# Editing a nanobody against a bacterial DUF3797 protein

The target was a bacterial DUF3797 domain-containing protein.

Target sequence: MNAMDFLRISPLINDCPNCSNQFVGNGEGTLEVDENIVKRTCKCGFNFEYDVNNGVSKKKIKQVIDEALNNL

Starting nanobody sequence: AVQLQASGGGFVQPGGSLRLSCAASGFTSSSYVMGWFRQAPGKEREFVSAITWSSGAIYYADSVKGRFTISRDNSKNTVYLQMNSLRAEDTATYYCAAWPASARNADELEEYWGQGTQVTVSS

A model of the two together, with the target as the first chain:
Amino acid sequence: MNAMDFLRISPLINDCPNCSNQFVGNGEGTLEVDENIVKRTCKCGFNFEYDVNNGVSKKKIKQVIDEALNNL
Amino acid sequence: AVQLQASGGGFVQPGGSLRLSCAASGFTSSSYVMGWFRQAPGKEREFVSAITWSSGAIYYADSVKGRFTISRDNSKNTVYLQMNSLRAEDTATYYCAAWPASARNADELEEYWGQGTQVTVSS
Repeated sequence: MNAMDFLRISPLINDCPNCSNQFVGNGEGTLEVDENIVKRTCKCGFNFEYDVNNGVSKKKIKQVIDEALNNL
Repeated sequence: AVQLQASGGGFVQPGGSLRLSCAASGFTSSSYVMGWFRQAPGKEREFVSAITWSSGAIYYADSVKGRFTISRDNSKNTVYLQMNSLRAEDTATYYCAAWPASARNADELEEYWGQGTQVTVSS
């Protein structure tokens, strides 16, 4: 994944937006980074996926976060 | 100010291994993520791996999963990248970076970059 795209996404999803869990691995959740996709899951049920081909902005990333929060 | 010193690059044959080190100084917050990026000639700089300083959470780009391992030594403020099963496509300048683990303000997102260290996988 392009460095600038990753750096814009990472600070918004490192802590789980639903429960503030800062951990991944060992059953706490996951973070997966593909060429175009970032996936963030948490044991609380939060499930986030962002496609950088949609454009990378704080507003668009927050919209996807809000959608993921609504799906809980 | 945060300063990052990357080292450990070199020449290796395909299938070989290298270990990169990134020593950090000037920490003002435990809320940083540290990680590695790489840039091949004529390509954009890309994400490789990261570790959160506070939680120890680890991330890999899919292209390096199962071959690269990131770790840290908290007593030395140092992050390591163990690179195994190296391929010609791993040839790049590798950069250590540090950035905030969470955003407080879009205009206050500060990332810090070390000097590059060259990794060359010669077939």

Every structure, and every verdict on whether an edit strengthened, weakened or preserved binding, was computed rather than measured.

## Design 1: Trp99Gly

Trp99Gly, in the binder's CDR3 (numbering is sequential along each chain), was predicted to be very harmful. The tryptophan had rested against the target's helical residues Phe6 and Leu7 and hydrogen-bonded to its Ser10. With glycine, the binder could not be placed reliably, probably because a large hydrophobic anchor was gone. The starting design remained the incumbent.

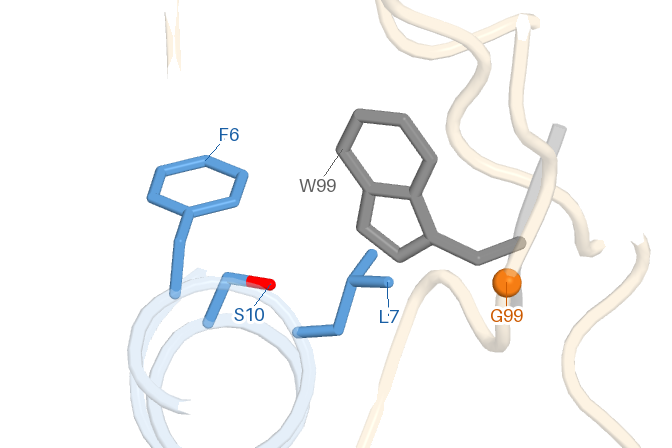
Trp99Gly, with the old side chain in gray, the new residue in orange and target Phe6, Leu7 and Ser10 in blue. Here and below, any dashes link polar atoms that lie close in one sampled model; only those that persist from model to model count as bonds in the text.

## Design 2: Ser102Arg

The calculation favored Ser102Arg, also in CDR3, and this design became the incumbent. Serine had only grazed target Pro11, whereas the long, positively charged arginine formed a salt bridge with Asp15 in a target loop. That charge pairing was the likely source of the gain, although binder Ala106 also settled against target Lys58.

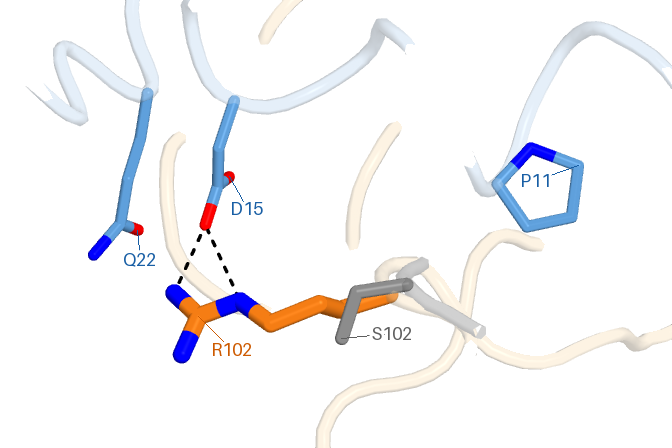
Ser102Arg with target Pro11, Asp15 and Gln22.

## Design 3: Ile58Val, Ala101Thr, Arg102Phe and Asp107Gln

Ile58Val in CDR2, combined with Ala101Thr, Arg102Phe and Asp107Gln in CDR3, was strongly disfavored. Uncharged Phe102 gave up the salt bridge to target Asp15 and merely brushed Pro11. Thr101 lacked alanine's backbone hydrogen bond to target Asn14, and binder Ser55 lost its bond to the backbone of target Gln22. Val58 and Gln107 dropped faint contacts with target Val24 and Lys58, respectively. The missing polar interactions offered a plausible explanation, but no single edit could be blamed, and none was kept.

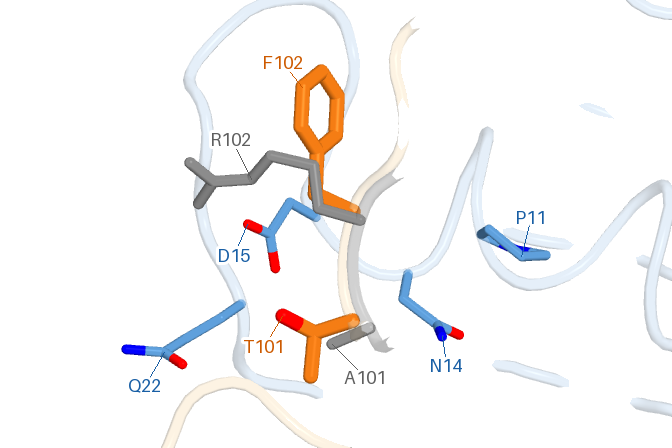
Ala101Thr and Arg102Phe with target Pro11, Asn14, Asp15 and Gln22.

## Design 4: Ser31Asn, Thr52Ile, Ile58Met and Ala106Pro

Together, Ser31Asn in CDR1, Thr52Ile and Ile58Met in CDR2, and Ala106Pro in CDR3 were predicted to be helpful, and all four entered the incumbent. Ile52 lay against target Asn14, where threonine had made no lasting contact. Pro106 kept alanine's contact with target Lys58 and also reached Arg8 and Leu12. Nearby, binder Asp107 gained a salt bridge to target Arg8, and binder Leu109 met target Pro11.

Position 31 stayed off the interface, and position 58 still only skimmed target Val24. Proline restricts the backbone and may have steadied CDR3, but the credit belonged to the set as a whole.

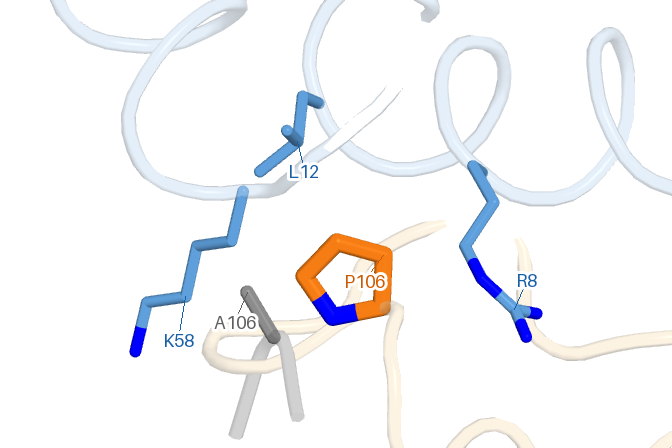
Ala106Pro with target Arg8, Leu12 and Lys58.

## Design 5: Pro106Asn

Pro106Asn in CDR3 was predicted to be harmless but no improvement, so proline stayed. The polar asparagine lost the packing against target Arg8 and Leu12 and hardly reached Lys58, while binder Leu109 left target Pro11. In exchange, binder Ala103 met target Leu12, and binder Asp107 switched its salt bridge from target Arg8 to Lys58. The loop apparently had another arrangement of similar worth.

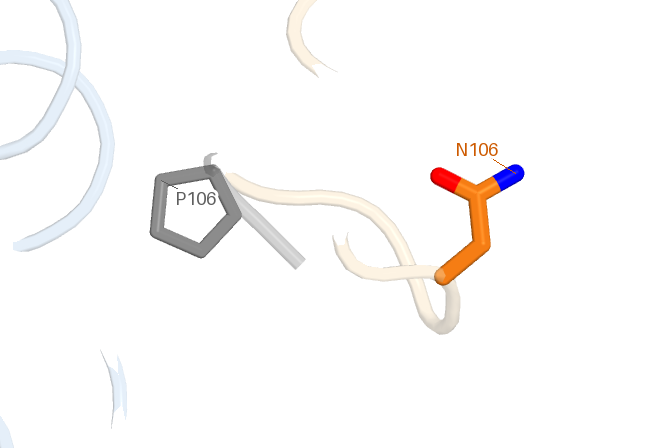
Pro106Asn, with the old binder laid onto the new pose and no target residue close enough to draw.

## Design 6: Ile52Thr, Tyr59Trp, Pro100Tyr and Arg104Pro

Ile52Thr and Tyr59Trp in CDR2, with Pro100Tyr and Arg104Pro in CDR3, were neither favored nor disfavored, and the incumbent stood. Tyr59 had covered target Val24 and Leu31; the larger tryptophan spread over Phe6, Ile13, Asn14 and Leu31. Thr52 loosened the contact with target Asn14, Tyr100 stayed at the fringe of target Pro11, and Pro104 lost arginine's glancing contacts with target Lys58 and Lys62.

Binder Pro106 and Asp107 also let go of target Arg8, as binder Leu109 did of target Pro11. Broader packing in CDR2 may have offset these CDR3 losses.

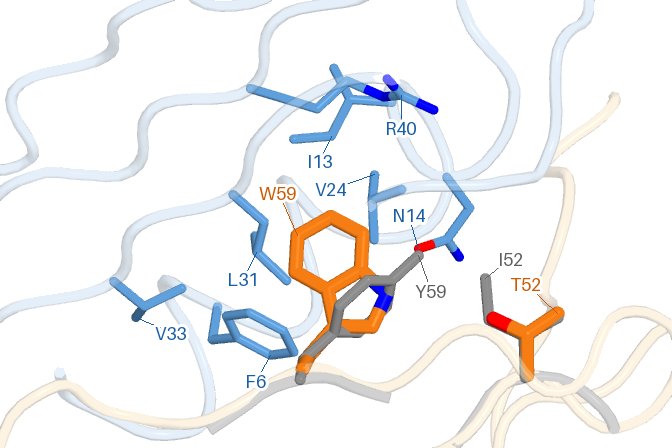
Tyr59Trp and Ile52Thr with target residues including Phe6, Ile13, Asn14, Val24 and Leu31.

## Design 7: Tyr59Phe, Ala101Tyr, Pro106Val and Leu109Tyr

Tyr59Phe in CDR2, plus Ala101Tyr, Pro106Val and Leu109Tyr in CDR3, was predicted to do substantial harm and was discarded. Phe59 still lay on target Val24 and Leu31. Tyr101 kept the backbone bond to target Asn14, added packing against Asn14 and Asp15, and hydrogen-bonded to Asp15, while binder Arg102 lost its packing on that aspartate. Val106 retained only a trace of proline's contacts, at target Lys58. Tyr109 traded packing on target Leu7 and Pro11 for a hydrogen bond to the Leu7 backbone.

The new hydrogen bonds may have been poor compensation for the lost packing, though the edits' separate effects were unknown.

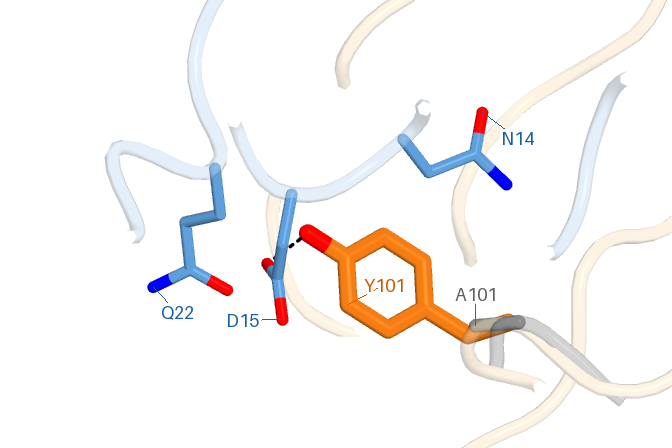
Ala101Tyr with target Asn14, Asp15 and Gln22.

## Design 8: Glu110Tyr

The calculation was indifferent to Glu110Tyr in CDR3, and the edit was not carried forward. Neither side chain held a steady contact with the target, which probably explained the tolerance. Binder Ala103 slipped off target Pro11, and binder Pro106 and Asp107 off target Arg8, with no evident net cost.

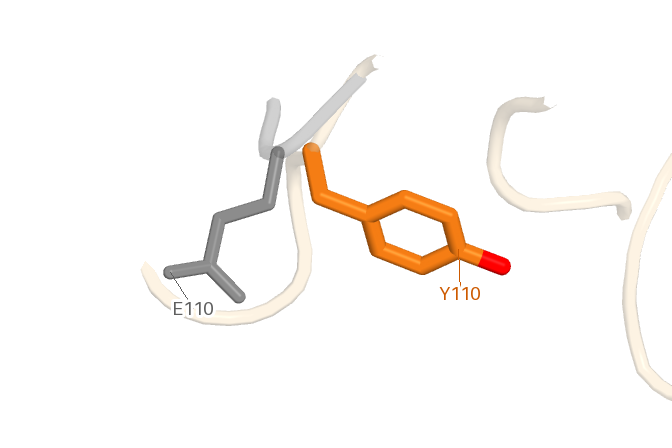
Glu110Tyr, with no target residue near enough to be shown.

## Design 9: Trp99Leu

Trp99Leu was heavily disfavored, so CDR3 kept its tryptophan. Leucine held on to target Leu7 and reached Pro11, but lost Phe6 and the hydrogen bond to Ser10. Binder Asp107 also lost its salt bridge to target Arg8. New contacts from binder Ala50 to target Phe6 and from binder Tyr59 to target Asn14 did not rescue the design. Hydrophobicity alone seemed insufficient in a site that suited a broad, flat ring.

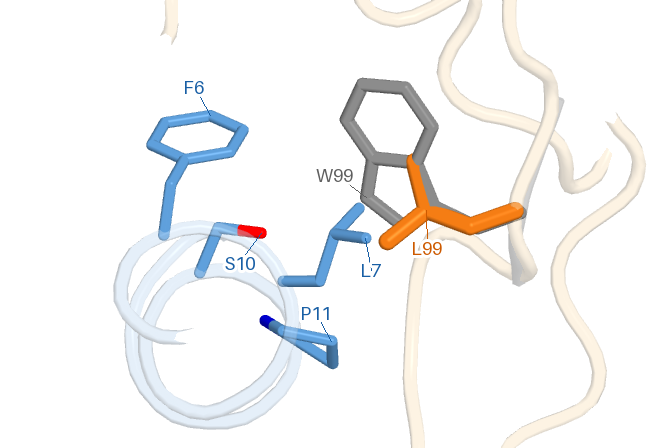
Trp99Leu with target Phe6, Leu7, Ser10 and Pro11.

## Design 10: Ser55Phe

In CDR2, Ser55Phe was predicted to be harmful and was dropped. Both residues sat against the target's loop residues Gln22 and Phe23, so the extra bulk found no new partner. Elsewhere, binder Trp99 lost its hydrogen bond to target Ser10. The ring may have nudged the binder out of position, but the contacts did not clearly explain the result.

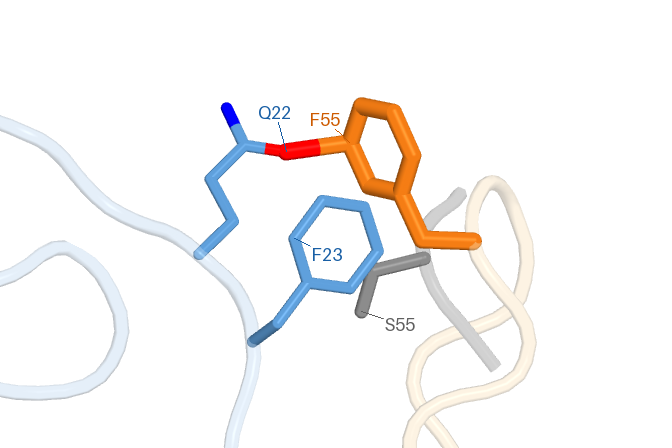
Ser55Phe with target Gln22 and Phe23.

## Design 11: Glu111Arg

Glu111Arg, a charge reversal in CDR3, came out as harmless in the prediction and left the incumbent in place. Glutamate had skirted target Met4 and Leu7, whereas arginine leaned on Leu7, and binder Arg102 gained a hydrogen bond to target Gln22. However, binder Leu109 lost its own contact with that leucine, and binder Trp99 its bond to target Ser10. The changes looked like an even trade.

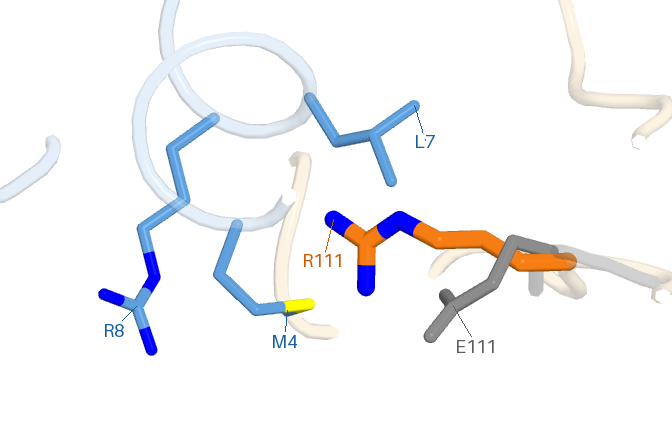
Glu111Arg with target Met4, Leu7 and Arg8.

## Design 12: Ile52His

Ile52His in CDR2 was predicted to be neutral and was not adopted. In place of isoleucine's packing on target Asn14, histidine hydrogen-bonded to Asp15 and rested on Gln22. Binder Tyr59 gained packing and a hydrogen bond at target Asn14, and binder Trp99 reached target Pro11.

Against this, the binder's Ala101, Arg102 and Pro106 lost, respectively, the backbone bond to target Asn14, the salt bridge to Asp15 and the packing on Arg8. Histidine may have competed with Arg102 for the same aspartate, replacing one interaction with another.

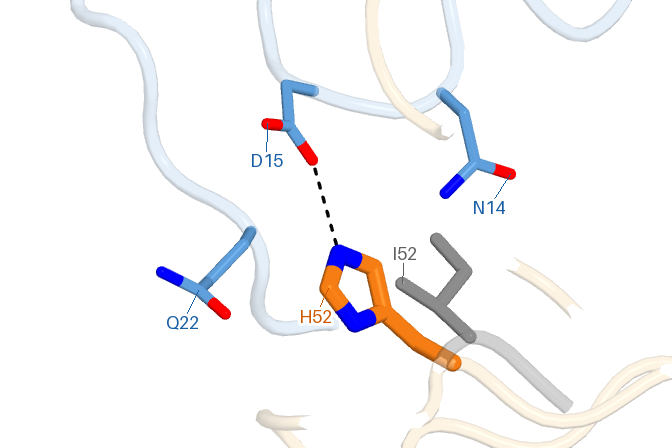
Ile52His with target Asn14, Asp15 and Gln22.

## Design 13: Trp99His

Trp99His in CDR3 was predicted to be severely harmful, and the incumbent was unchanged. The smaller, more polar ring kept target Leu7 but lost Phe6 and Ser10. Binder Trp113 also came away from target Leu7, and binder Ala103 from target Pro11, although binder Tyr59 gained a hydrogen bond to target Asn14. An aromatic ring was apparently not enough without tryptophan's large nonpolar surface.

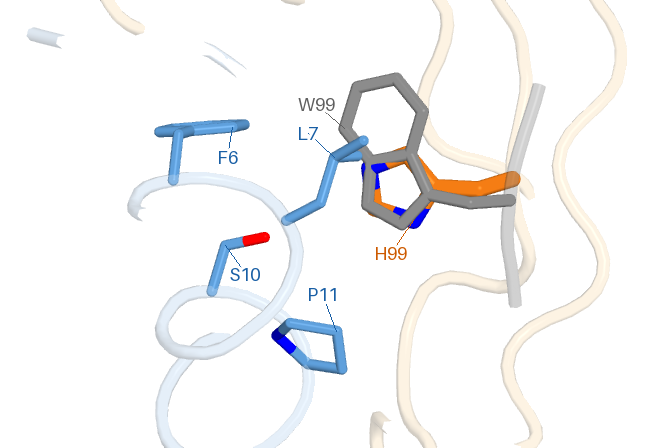
Trp99His with target Phe6, Leu7, Ser10 and Pro11.

## Design 14: Trp99Ser, Pro100Ile, Arg104Tyr and Leu109Met

The CDR3 edits Trp99Ser, Pro100Ile, Arg104Tyr and Leu109Met were sharply disfavored, and none was retained. No trustworthy model of the complex emerged. In the incumbent, Trp99 had engaged target Phe6, Leu7 and Ser10, and Leu109 had covered target Leu7 and Pro11, while Pro100 and Arg104 made only marginal contacts. Losing tryptophan was the likeliest cause, given the single edits at that position, but the other changes could have contributed.

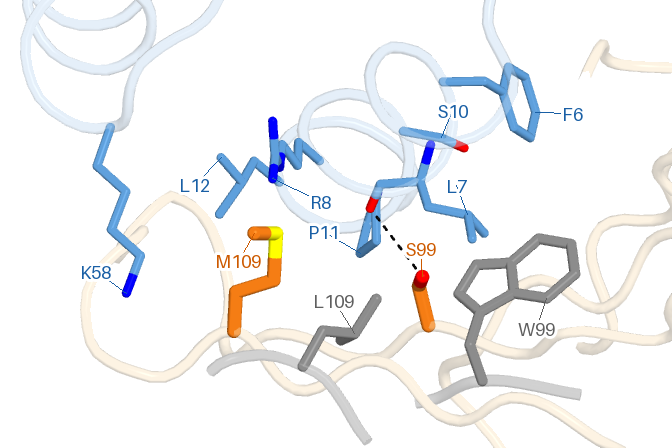
Trp99Ser and Leu109Met with target residues including Phe6, Leu7, Ser10 and Pro11.

## Design 15: Arg102Lys, Ala103Met, Asp107Gln and Glu111Met

Arg102Lys, Ala103Met, Asp107Gln and Glu111Met, all in CDR3, were jointly predicted to be harmful and were set aside. Lys102 preserved the salt bridge to target Asp15, Met103 stayed on target Pro11, and Met111 made firmer contact with target Leu7. Neutral Gln107 lost the salt bridge to target Arg8, a residue that binder Pro106 also released.

Binder Trp99, though unedited, lost target Phe6 and Ser10. Because the Arg8 contacts had vanished harmlessly in other designs, the disturbed tryptophan was the more plausible explanation, but it could not be traced to one edit.

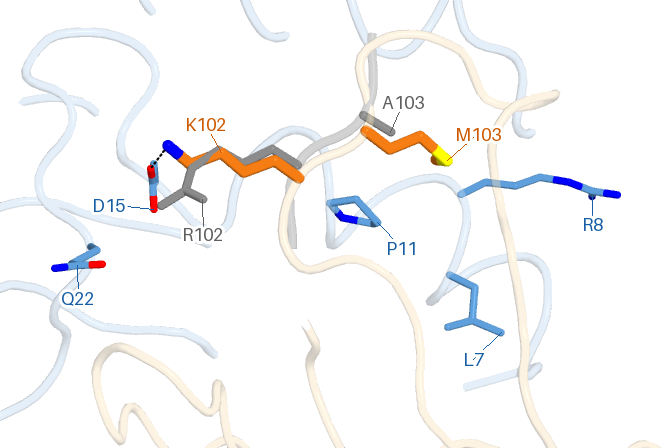
Arg102Lys and Ala103Met with target Leu7, Arg8, Pro11, Asp15 and Gln22.

## Design 16: Met58Ile

Met58Ile, which restored the starting residue in CDR2, was strongly favored by the calculation and gave a new incumbent. Methionine had lightly touched target Val24, and isoleucine touched Leu31 just as lightly, so direct contacts did not explain the gain.

Next door, binder Tyr59 gained a hydrogen bond to target Asn14 and packing against Val33. The beta-branched isoleucine may have positioned this neighbor better, although the same hydrogen bond had also appeared in disfavored designs. Binder Trp99 lost its bond to target Ser10, and binder Ala103 its packing on target Pro11, suggesting that neither was essential. In hindsight, Design 4 had probably improved despite Ile58Met.

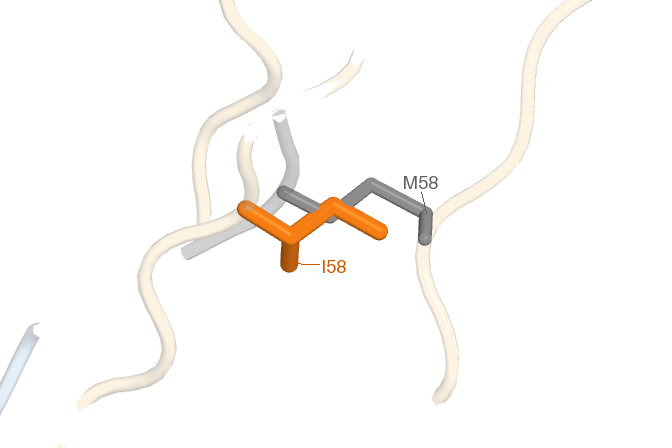
Met58Ile, with no target residue close enough to appear.

## The final design

Design 16 was the best overall and was strongly favored over the start, with a confidently predicted interface. It carried Ser31Asn, Thr52Ile, Ser102Arg and Ala106Pro.

Final nanobody sequence: AVQLQASGGGFVQPGGSLRLSCAASGFTSSNYVMGWFRQAPGKEREFVSAIIWSSGAIYYADSVKGRFTISRDNSKNTVYLQMNSLRAEDTATYYCAAWPARARNPDELEEYWGQGTQVTVSS

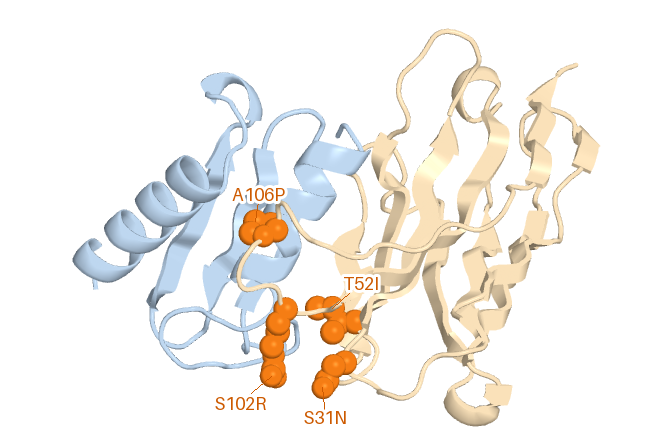
The whole final complex, with the target in pale blue, the binder in pale orange and the side chains that differ from the start as orange spheres.

## What this target wants from a binder

Above all, the predictions favored tryptophan at binder position 99, against target Phe6 and Leu7. Its broad surface seemed to matter more than its hydrogen bond. The binder's Leu109 and framework residues Phe37, Phe47 and Trp113 completed the hydrophobic cover. Binder Glu44, Arg45 and Phe47 hydrogen-bonded to the target's N-terminus, and binder Asp62 to target Val33, though no framework position was tested.

Around target Asn14 and Asp15, the calculation favored a positive side chain at binder position 102. Arginine helped on its own, while lysine kept the salt bridge within a disfavored set. The best model also had small residues at binder positions 55 and 101, isoleucine rather than methionine at 58, and an aromatic ring at 59 against target Leu31. Binder Ile52 and Pro106 supplied packing but could give way to histidine and asparagine, respectively, and the peripheral positions 110 and 111 each tolerated the edit tried.

The predictions argued against shrinking Trp99, placing a bulky ring at position 55 and, less certainly, removing the charge at 102 or enlarging Ala101. They often gave no reward for new contacts that came at the expense of existing ones.